The target is the chromosome partitioning protein ParA from Gammaproteobacteria, possibly a single domain of it.

Target sequence: MFAKLKHLFQSEKTPERPVNENSEEAESLQAEITRLESGLQNNPADTGIQKQLMVKYTQAVKIFSAYKPYRHRVDDIFMRMDELRNTIRKNI

Starting nanobody, numbered sequentially along the chain: QVQLVESGGGLVRTGGSLRLSCAASGSTLSTYDVKWYRQAPGLQREWIATIFTDGFVVYASSVEGRFTGSRENEETVYLYLNNLEPEDTAVYYCEVEDPDTFEGYWGQGTQVTVSS

In silico complex, binder last:
């Protein structure tokens, strides 16, 4: 399709986005989730981390569902999101 | 605060189709992501789809390609069930939640029964 590479971080991009930019965005988001999950293990009641993680999970279900190689991850992300939602509700 | 009503369930043969509806009593759904779940007898509740406020829809792998969610107006969200199989037999629920507190609101459910 097209093969444009961007080394600077990107949020949203032009209609000529290459497939590898979508893969890079998905992998960057997964890495961010992993980092936040590790932070939550260290501080399970940290409401700031909990809220950030909910935002990232929501972004992940959208991005992974839209990119076929990542679609198989959607069920697991939603399960993790539900578990965190239950934790947040108990702390309130 | 939010009262939901699911409808559109029924008895259908394998390969058939149904349209489920989720409506809020006396309010709109335009500001809520709407989630669909189902629960078959003796099993745990299973997430099947989320219809976001912007109209984007995410599906569980078990229903992807067969079910379609849509927002057709501000009051009602739909879930189109196509190519139904006996394994789709369940009570179907919609849920919305407060985006800040994550408090959830559920309907009473609508029964879908798929016969061989």
């Amino acid at each position: 399709m097209f093969a444009k590479l961007k080394h600077l971080f990107q949020s949203e991009k032009t209609p000529e986005r290459p497939v590898n930019e979508n893969s890079e965005e998905a992998e960057s988001l997964q890495a961010e989730i992993t980092r936040l999950e590790s932070g939550l293990q260290n501080n399970p009641a940290d409401t700031g981390i909990q809220k950030q993680l909910m935002v990232k999970y929501t972004q992940a279900v959208k991005i992974f569902s839209a990119y076929k190689p990542y679609r198989h991850r959607v069920d697991d992300i939603f399960m993790r999101m539900d578990e965190l939602r239950n934790t947040i509700r108990k702390n309130i | 605060q939010v009262q939901l009503v699911e409808s559109g369930g029924g008895l259908v043969r394998t390969g058939g189709s149904l349209r489920l509806s989720c409506a809020a009593s006396g309010s709109t759904l335009s500001t809520y992501d709407v989630k669909w779940y189902r629960q078959a007898p003796g099993l745990q509740r299973e997430w099947i789809a989320t219809i976001f406020t912007d109209g984007f829809v995410v599906y569980a792998s078990s229903v992807e390609g067969r079910f379609t969610g849509s927002r057709e107006n501000e009051e009602t969200v739909y879930l189109y069930l196509n190519n139904l199989e006996p394994e789709d037999t369940a009570v179907y629920y919609c849920e919305v939640e407060d985006p800040d507190t994550f408090e959830g609101y559920w309907g009473q459910g609508t029964q879908v029964t798929v016969s061989s």

All structures and binding effects here are model predictions, and experiments might show something different.

The first design carries F102→L in CDR3 of the nanobody, where the phenylalanine packs against target M54 and I88 and its backbone hydrogen-bonds to target R89. Binding of this variant is assessed, and the predicted result is parity with the starting design, which remains the running best. Leucine retains only the I88 contact, so a smaller hydrophobic side chain appears adequate in this setting.

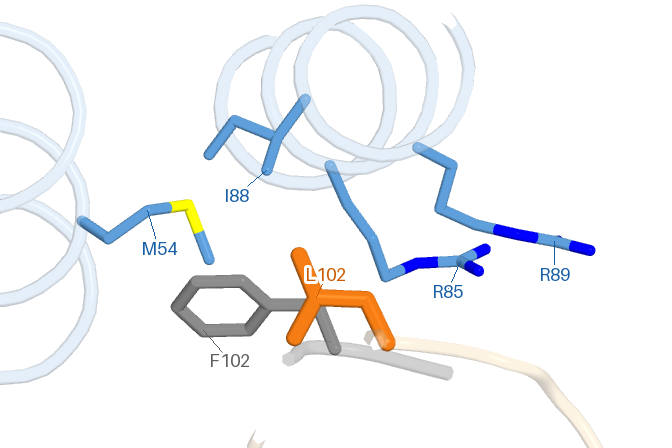
F102→L near target M54, R85, I88 and R89, with the old side chain gray, the new one orange and target residues blue. The close-ups each come from a single predicted structure, whose polar contacts are dashed; the text goes by what most predictions agree on, which may be fewer bonds.

F56→P replaces a CDR2 phenylalanine that lies against target K62. The variant is predicted to bind far better and becomes the running best. Proline still touches K62, while binder F52 gains target V61 and binder Y37 loses target F78. These modest shifts hardly explain so large a gain, which may instead come from proline restraining the loop in a favorable shape.

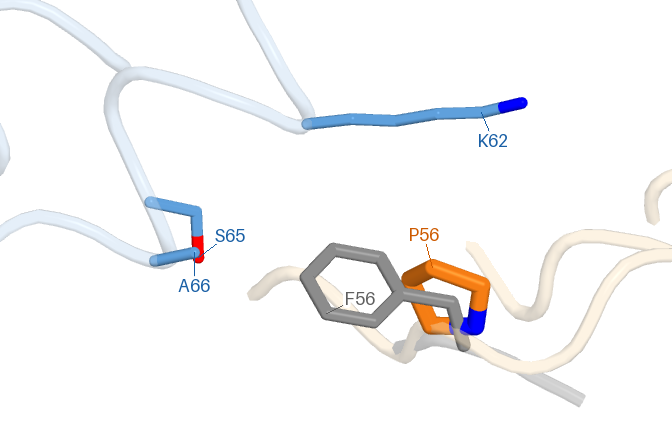
F56→P beside target K62, S65 and A66.

K35→Y alters a CDR1 lysine that packs on target F78 but holds its positive charge near target R85 and R89. With this mutation, predicted binding improves, and it is carried forward. Tyrosine packs against both F78 and R85 and hydrogen-bonds to R85, and binder Y37 regains F78. The likely benefit is relief of charge repulsion, together with a ring that fits between an aromatic residue and an arginine.

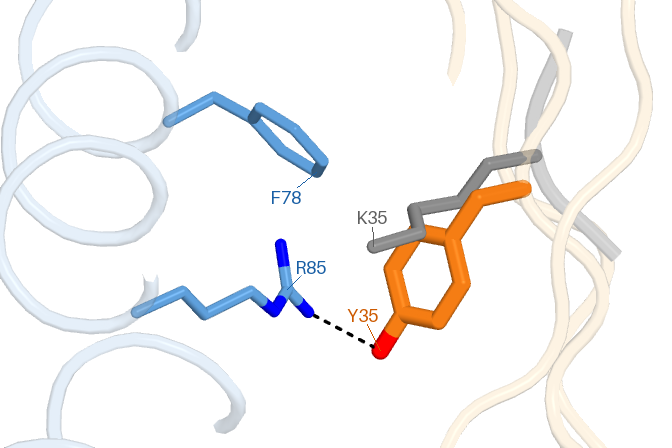
K35→Y with target F78 and R85.

V58→G removes a CDR2 side chain that rests on target V61 and S65. The computed result is binding on a par with the running best, and the mutation is not kept. Glycine only grazes S65, but binder W47 now reaches V61, which may make up for the missing valine.

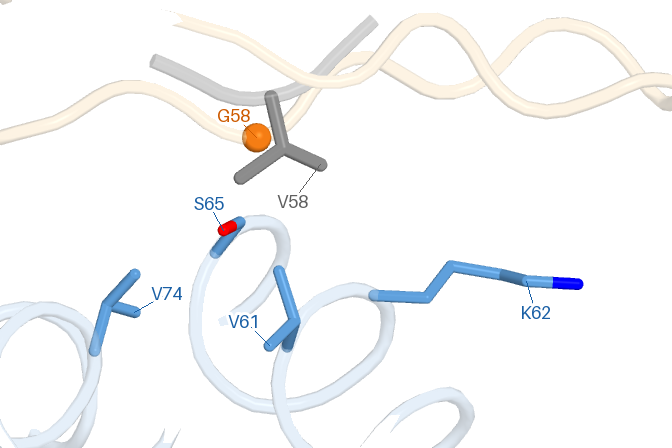
V58→G among target V61, K62, S65 and V74.

The next design is V58→I + F102→G + E103→K. Binder V58 contacts target V61 and S65, F102 engages target K51, M54, I88 and R89, and E103 brushes target R89. This variant is predicted to bind far worse. Isoleucine adds target F78 and lysine reaches target I92, but glycine makes no lasting contact. Loss of the large side chain at 102 is a plausible cause, as is a new positive charge near R89, and the design does not separate them.

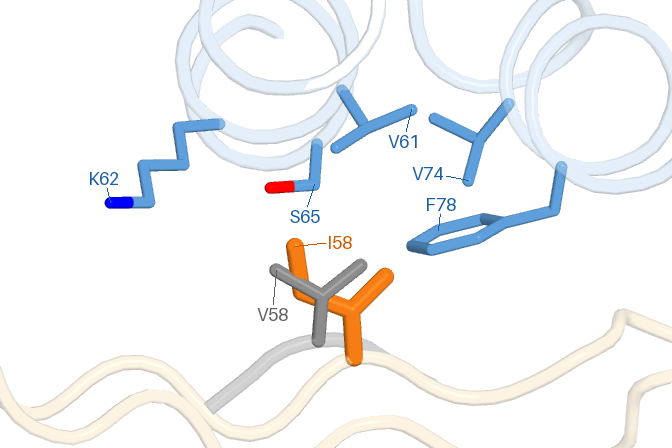
V58→I with target V61, K62, S65, V74 and F78.

F52→Y adds a hydroxyl to the CDR2 ring that packs against target T58, V61 and K62. Binding would probably be unaffected, and the running best stands. Tyrosine loses T58 but holds V61 and K62, suggesting that the ring does the useful work and the hydroxyl adds little.

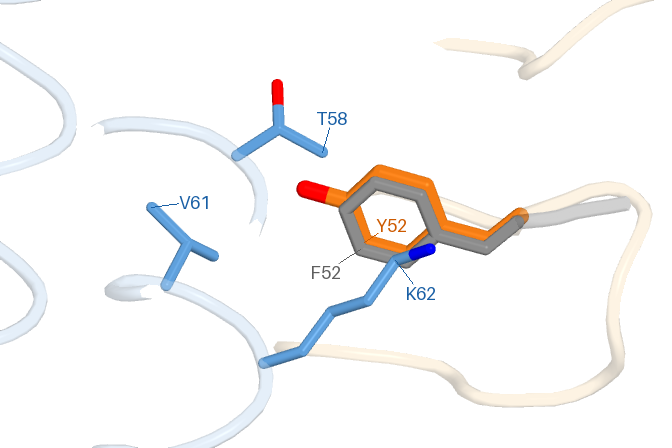
F52→Y against target T58, V61 and K62.

F52→S + Y59→L + G104→S changes that same ring and two residues at the edge of the interface, Y59 by target V74 and G104 by target R89. The predicted result is a large loss relative to the running best. No reliable bound structure emerges, so new contacts cannot be described. Removing the ring at 52 is a reasonable suspect, though the other mutations may disturb their loops.

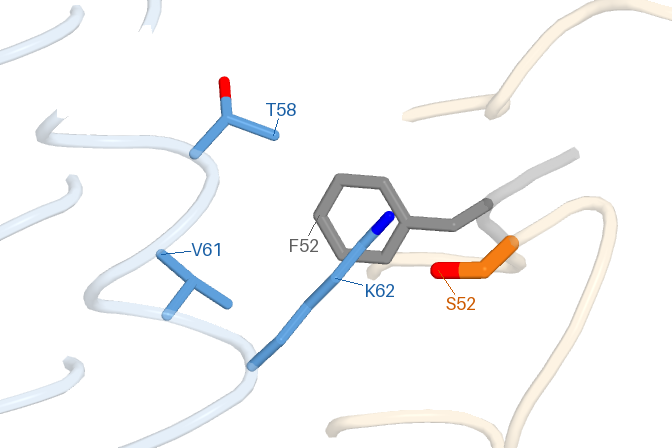
F52→S with target T58, V61 and K62.

T31→D places an acid at a CDR1 position with no stable target contact. The variant is predicted to bind about as well as the running best and is not adopted. Aspartate also stays clear of the target, consistent with the neutral result, although the hydrogen bond from binder Y35 to target R85 disappears.

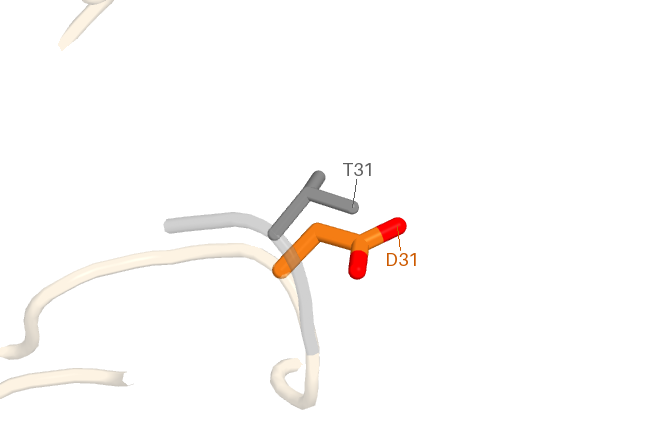
T31→D, with no target residue near enough to draw.

In F52→L + Y59→F + T101→D, the ring that covers target T58, V61 and K62 is replaced along with two peripheral residues. Y59 skims target V74, and T101 in CDR3 skims target I88 and I92. Predicted binding is severely compromised. Leucine holds only K62, F59 has no steady contact, and D101 barely reaches I88. Reduced packing at 52 may contribute, as may a charge placed beside the hydrophobic I88.

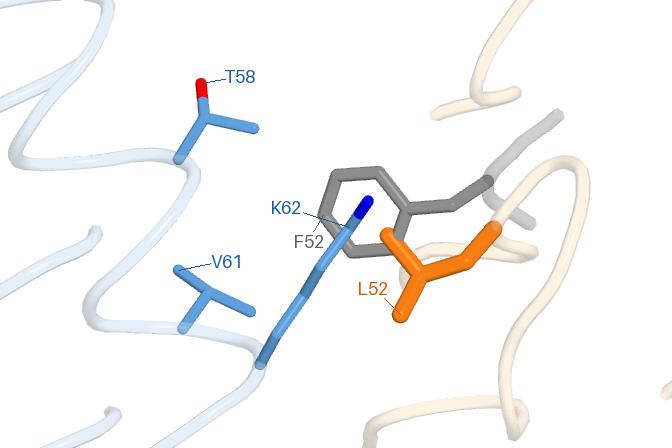
F52→L with target T58, V61 and K62.

T31→D + D98→N + F102→Y combines mutations at two positions that make no steady contact with one at F102, which packs on target K51, M54 and I88 and hydrogen-bonds to target R89 through its backbone. The computed result is a gain, and all three mutations enter the running best. Y102 now lies against target R85, I88, R89 and I92, and binder E95 gains a salt bridge to R85. D31 and N98 remain off the target. The repositioned ring is an attractive explanation, and T31→D was neutral alone, but an effect of D98→N on the loop cannot be excluded.

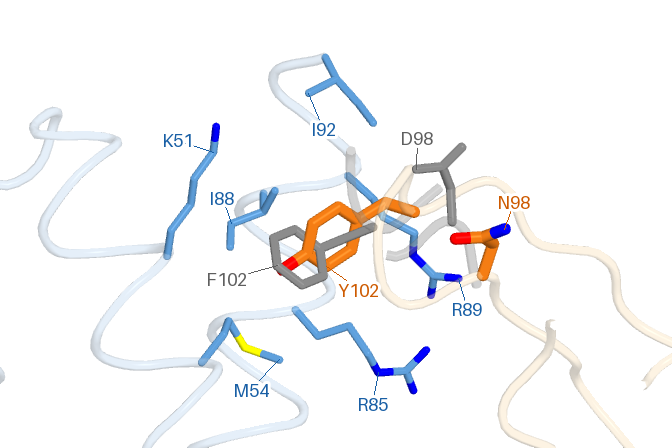
F102→Y and D98→N with target K51, M54, R85, I88, R89 and I92.

T50→R + D54→H + E97→Q alters charge in CDR2 and CDR3. T50 lightly touches target F78, D54 forms a salt bridge with target K62, and E97 forms salt bridges with target R85 and R89. The variant is predicted to bind far worse, and it has no dependable bound structure. Removing two acids that pair with basic target residues while adding a bulky cation probably spoils the charge match, though the individual costs are unknown.

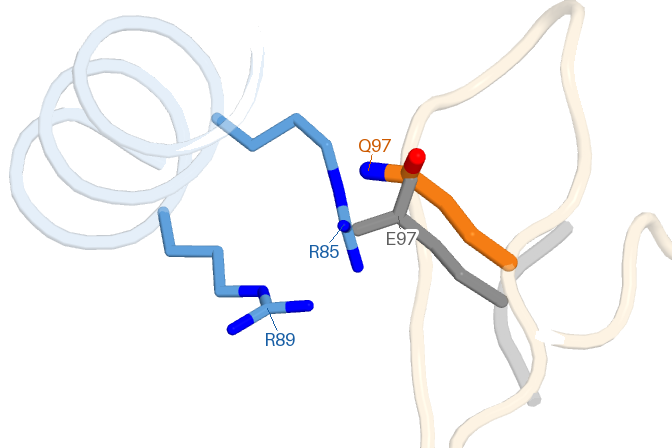
E97→Q beside target R85 and R89.

Y35→N + F52→L + E95→P reaches into all three CDRs. Y35 packs on target F78 and R85, F52 covers target T58, V61 and K62, and E95 pairs with target R85 and R89. Binding would probably be greatly weakened. The complex again cannot be modelled with confidence. Two rings and an acid are lost at once, and proline may also distort the base of CDR3.

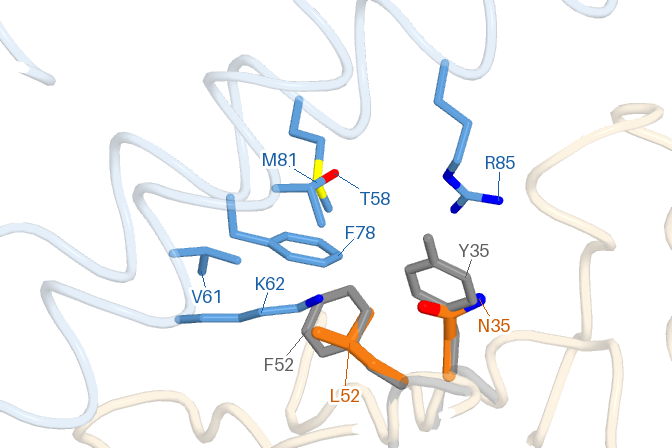
F52→L and Y35→N laid onto the earlier design's pose, with target T58, V61, K62, F78, M81 and R85.

The design F52→Y + V58→I + Y102→L changes F52 on target T58, V61 and K62, V58 on target V61 and S65, and Y102 on target R85, I88, R89 and I92. Predicted binding falls far below the running best. Y52 keeps V61 and K62 and I58 adds target F78, but L102 makes only a glancing contact with R89. Leucine was tolerated at 102 in the starting design, so any cost there seems to depend on context. I58, now present in two much weaker designs, may also be responsible.

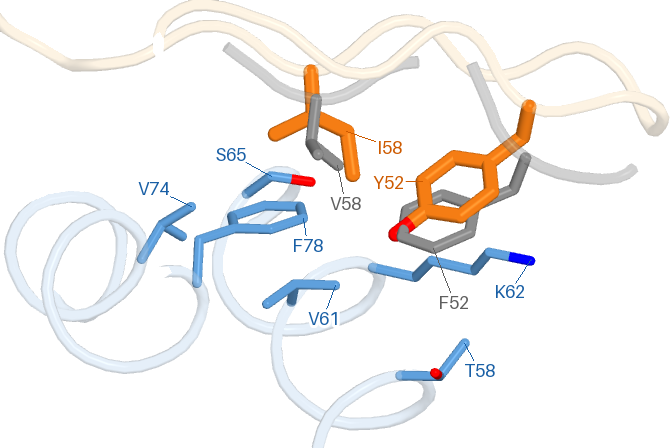
V58→I and F52→Y with target T58, V61, K62, S65, V74 and F78.

Y102→E, made alone, puts an acid in place of the ring lying on target R85, I88, R89 and I92. The variant is predicted to bind far worse. Glutamate finds no stable partner despite the nearby arginines, and binder E97 loses its packing on R85. This position apparently needs nonpolar surface more than it needs an opposite charge.

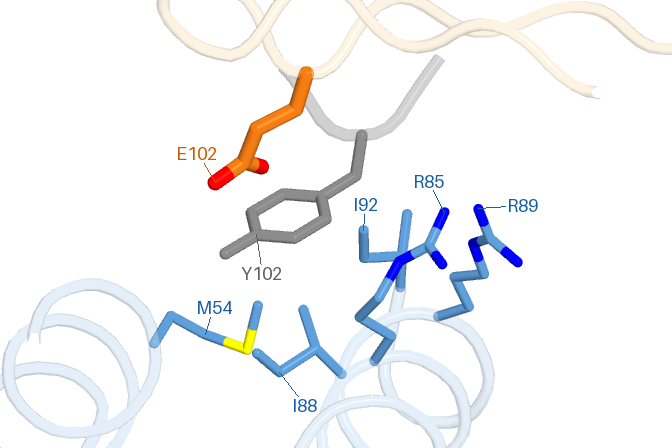
Y102→E with target M54, R85, I88, R89 and I92.

P56→L + Y59→N + Y102→H replaces the proline on target K62, a tyrosine that grazes target V74 and D75, and the tyrosine on target R85, I88, R89 and I92. Predicted binding is heavily compromised. Leucine still touches K62, N59 gains a backbone hydrogen bond to target R71, and histidine packs only on target M54. Both the loss of the rigid proline and the smaller, more polar ring at 102 could contribute.

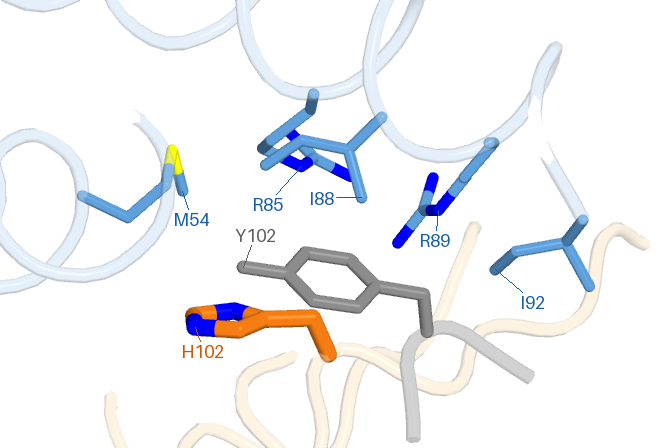
Y102→H with target M54, R85, I88, R89 and I92.

F52→L is next made by itself, at the ring spanning target T58, V61 and K62. The computed result is a loss relative to the running best. Leucine retains only K62, and binder E64 no longer packs on target R71. Since tyrosine was tolerated here, an aromatic ring seems necessary to reach V61 as well. The loss is smaller than in the combinations containing F52→L, suggesting that their other mutations added to the cost.

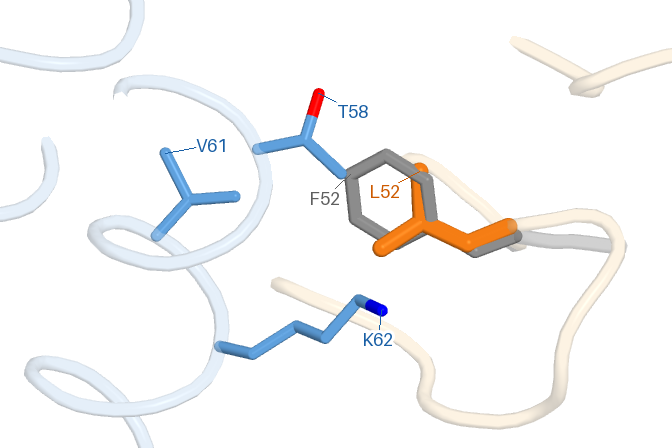
F52→L, as a single mutation, with target T58, V61 and K62.

T101→S trims a methyl group from a CDR3 residue that only brushes target I92. The variant is predicted to bind about the same and is not retained. Serine makes the same faint contact, so the methyl group appears dispensable.

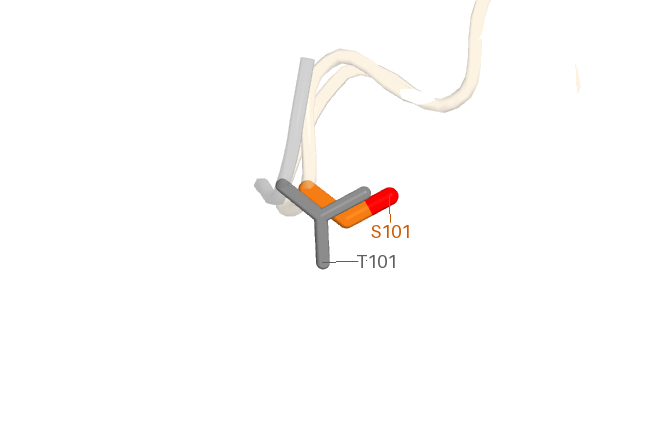
T101→S, with no target residue close enough to show.

Y35→W enlarges the CDR1 ring packed against target F78 and R85. This mutation would probably weaken binding. Tryptophan keeps both contacts and adds target M81 and D82, but binder Y102 loses its packing on target R89. The larger ring may shift the nanobody enough to unsettle CDR3, so a broader local footprint need not mean a better fit.

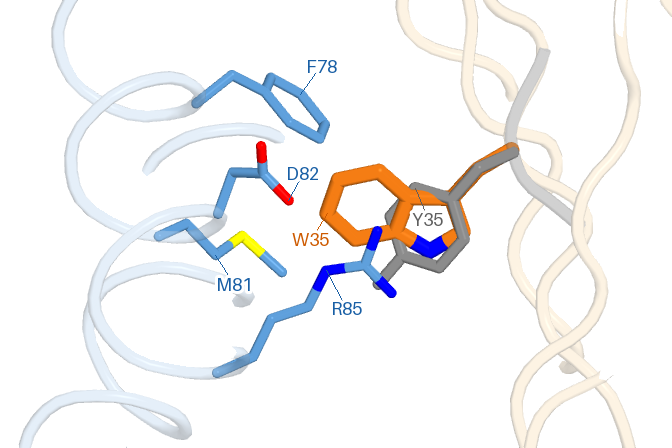
Y35→W among target F78, M81, D82 and R85.

V57→N changes a CDR2 valine in slight contact with target S65. The predicted result is weaker binding than the running best. Asparagine has no steady contact, and although some packing is gained elsewhere, binder P56 loses target K62 and binder E95 and Y102 both lose target R85. The effect is probably indirect, with valine helping to hold CDR2 in shape.

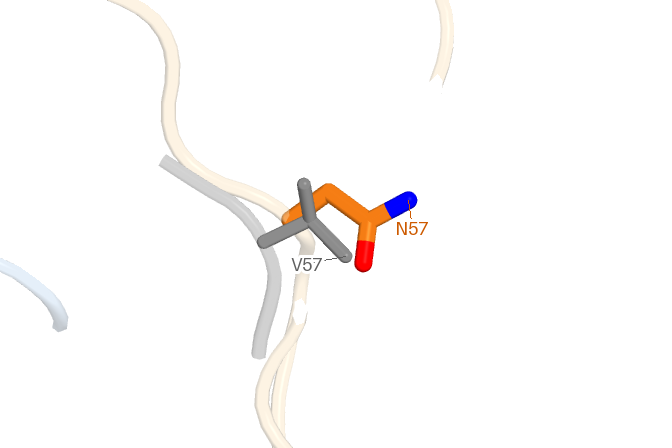
V57→N, with no target residue within drawing range.

The best design overall carries T31→D + K35→Y + F56→P + D98→N + F102→Y. It is predicted to bind far better than the starting nanobody, and its interface is modelled with confidence.

Its sequence is: QVQLVESGGGLVRTGGSLRLSCAASGSTLSDYDVYWYRQAPGLQREWIATIFTDGPVVYASSVEGRFTGSRENEETVYLYLNNLEPEDTAVYYCEVENPDTYEGYWGQGTQVTVSS

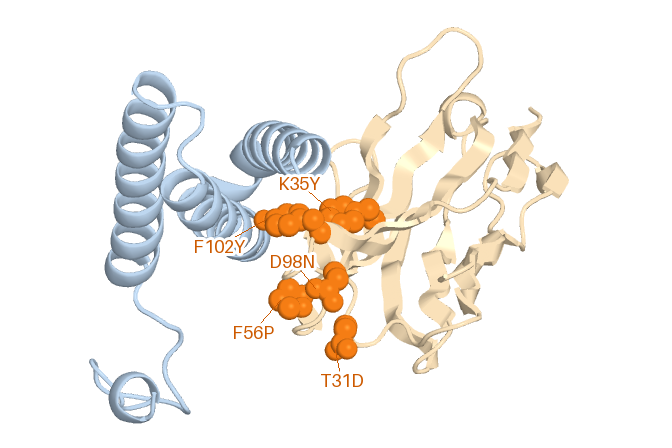
The whole final complex, with the target pale blue, the binder pale orange and the side chains that differ from the start as orange spheres.

The predictions favor a binder that meets this largely helical surface with aromatic rings for packing and acids for its basic residues. Binder position 35 suits tyrosine, against target F78 and R85, better than lysine or tryptophan. Position 52 needs phenylalanine or tyrosine over target V61 and K62. Position 102 does best with tyrosine across target R85, I88, R89 and I92, although that gain was never isolated. Proline in place of phenylalanine at 56 gives the largest single predicted gain, and valine is preferred to asparagine at 57, both perhaps through loop shape.

The favored design also pairs binder D54 with target K62, and binder E95 and E97 with target R85 and R89, though these acids were changed only in combinations. Its framework contributes contacts that were never tested by mutation: Y37 hydrogen-bonds to target D82 and R85, W47 packs on target V74 and F78, S61 hydrogen-bonds to target D75, and E64 pairs with target R71. Aspartate at 31, glycine at 58 and serine at 101 are tolerated. The predictions argue against positive charge near the target's R85 and R89, an acid at 102, loss of the ring at 52, and a ring larger than tyrosine at 35.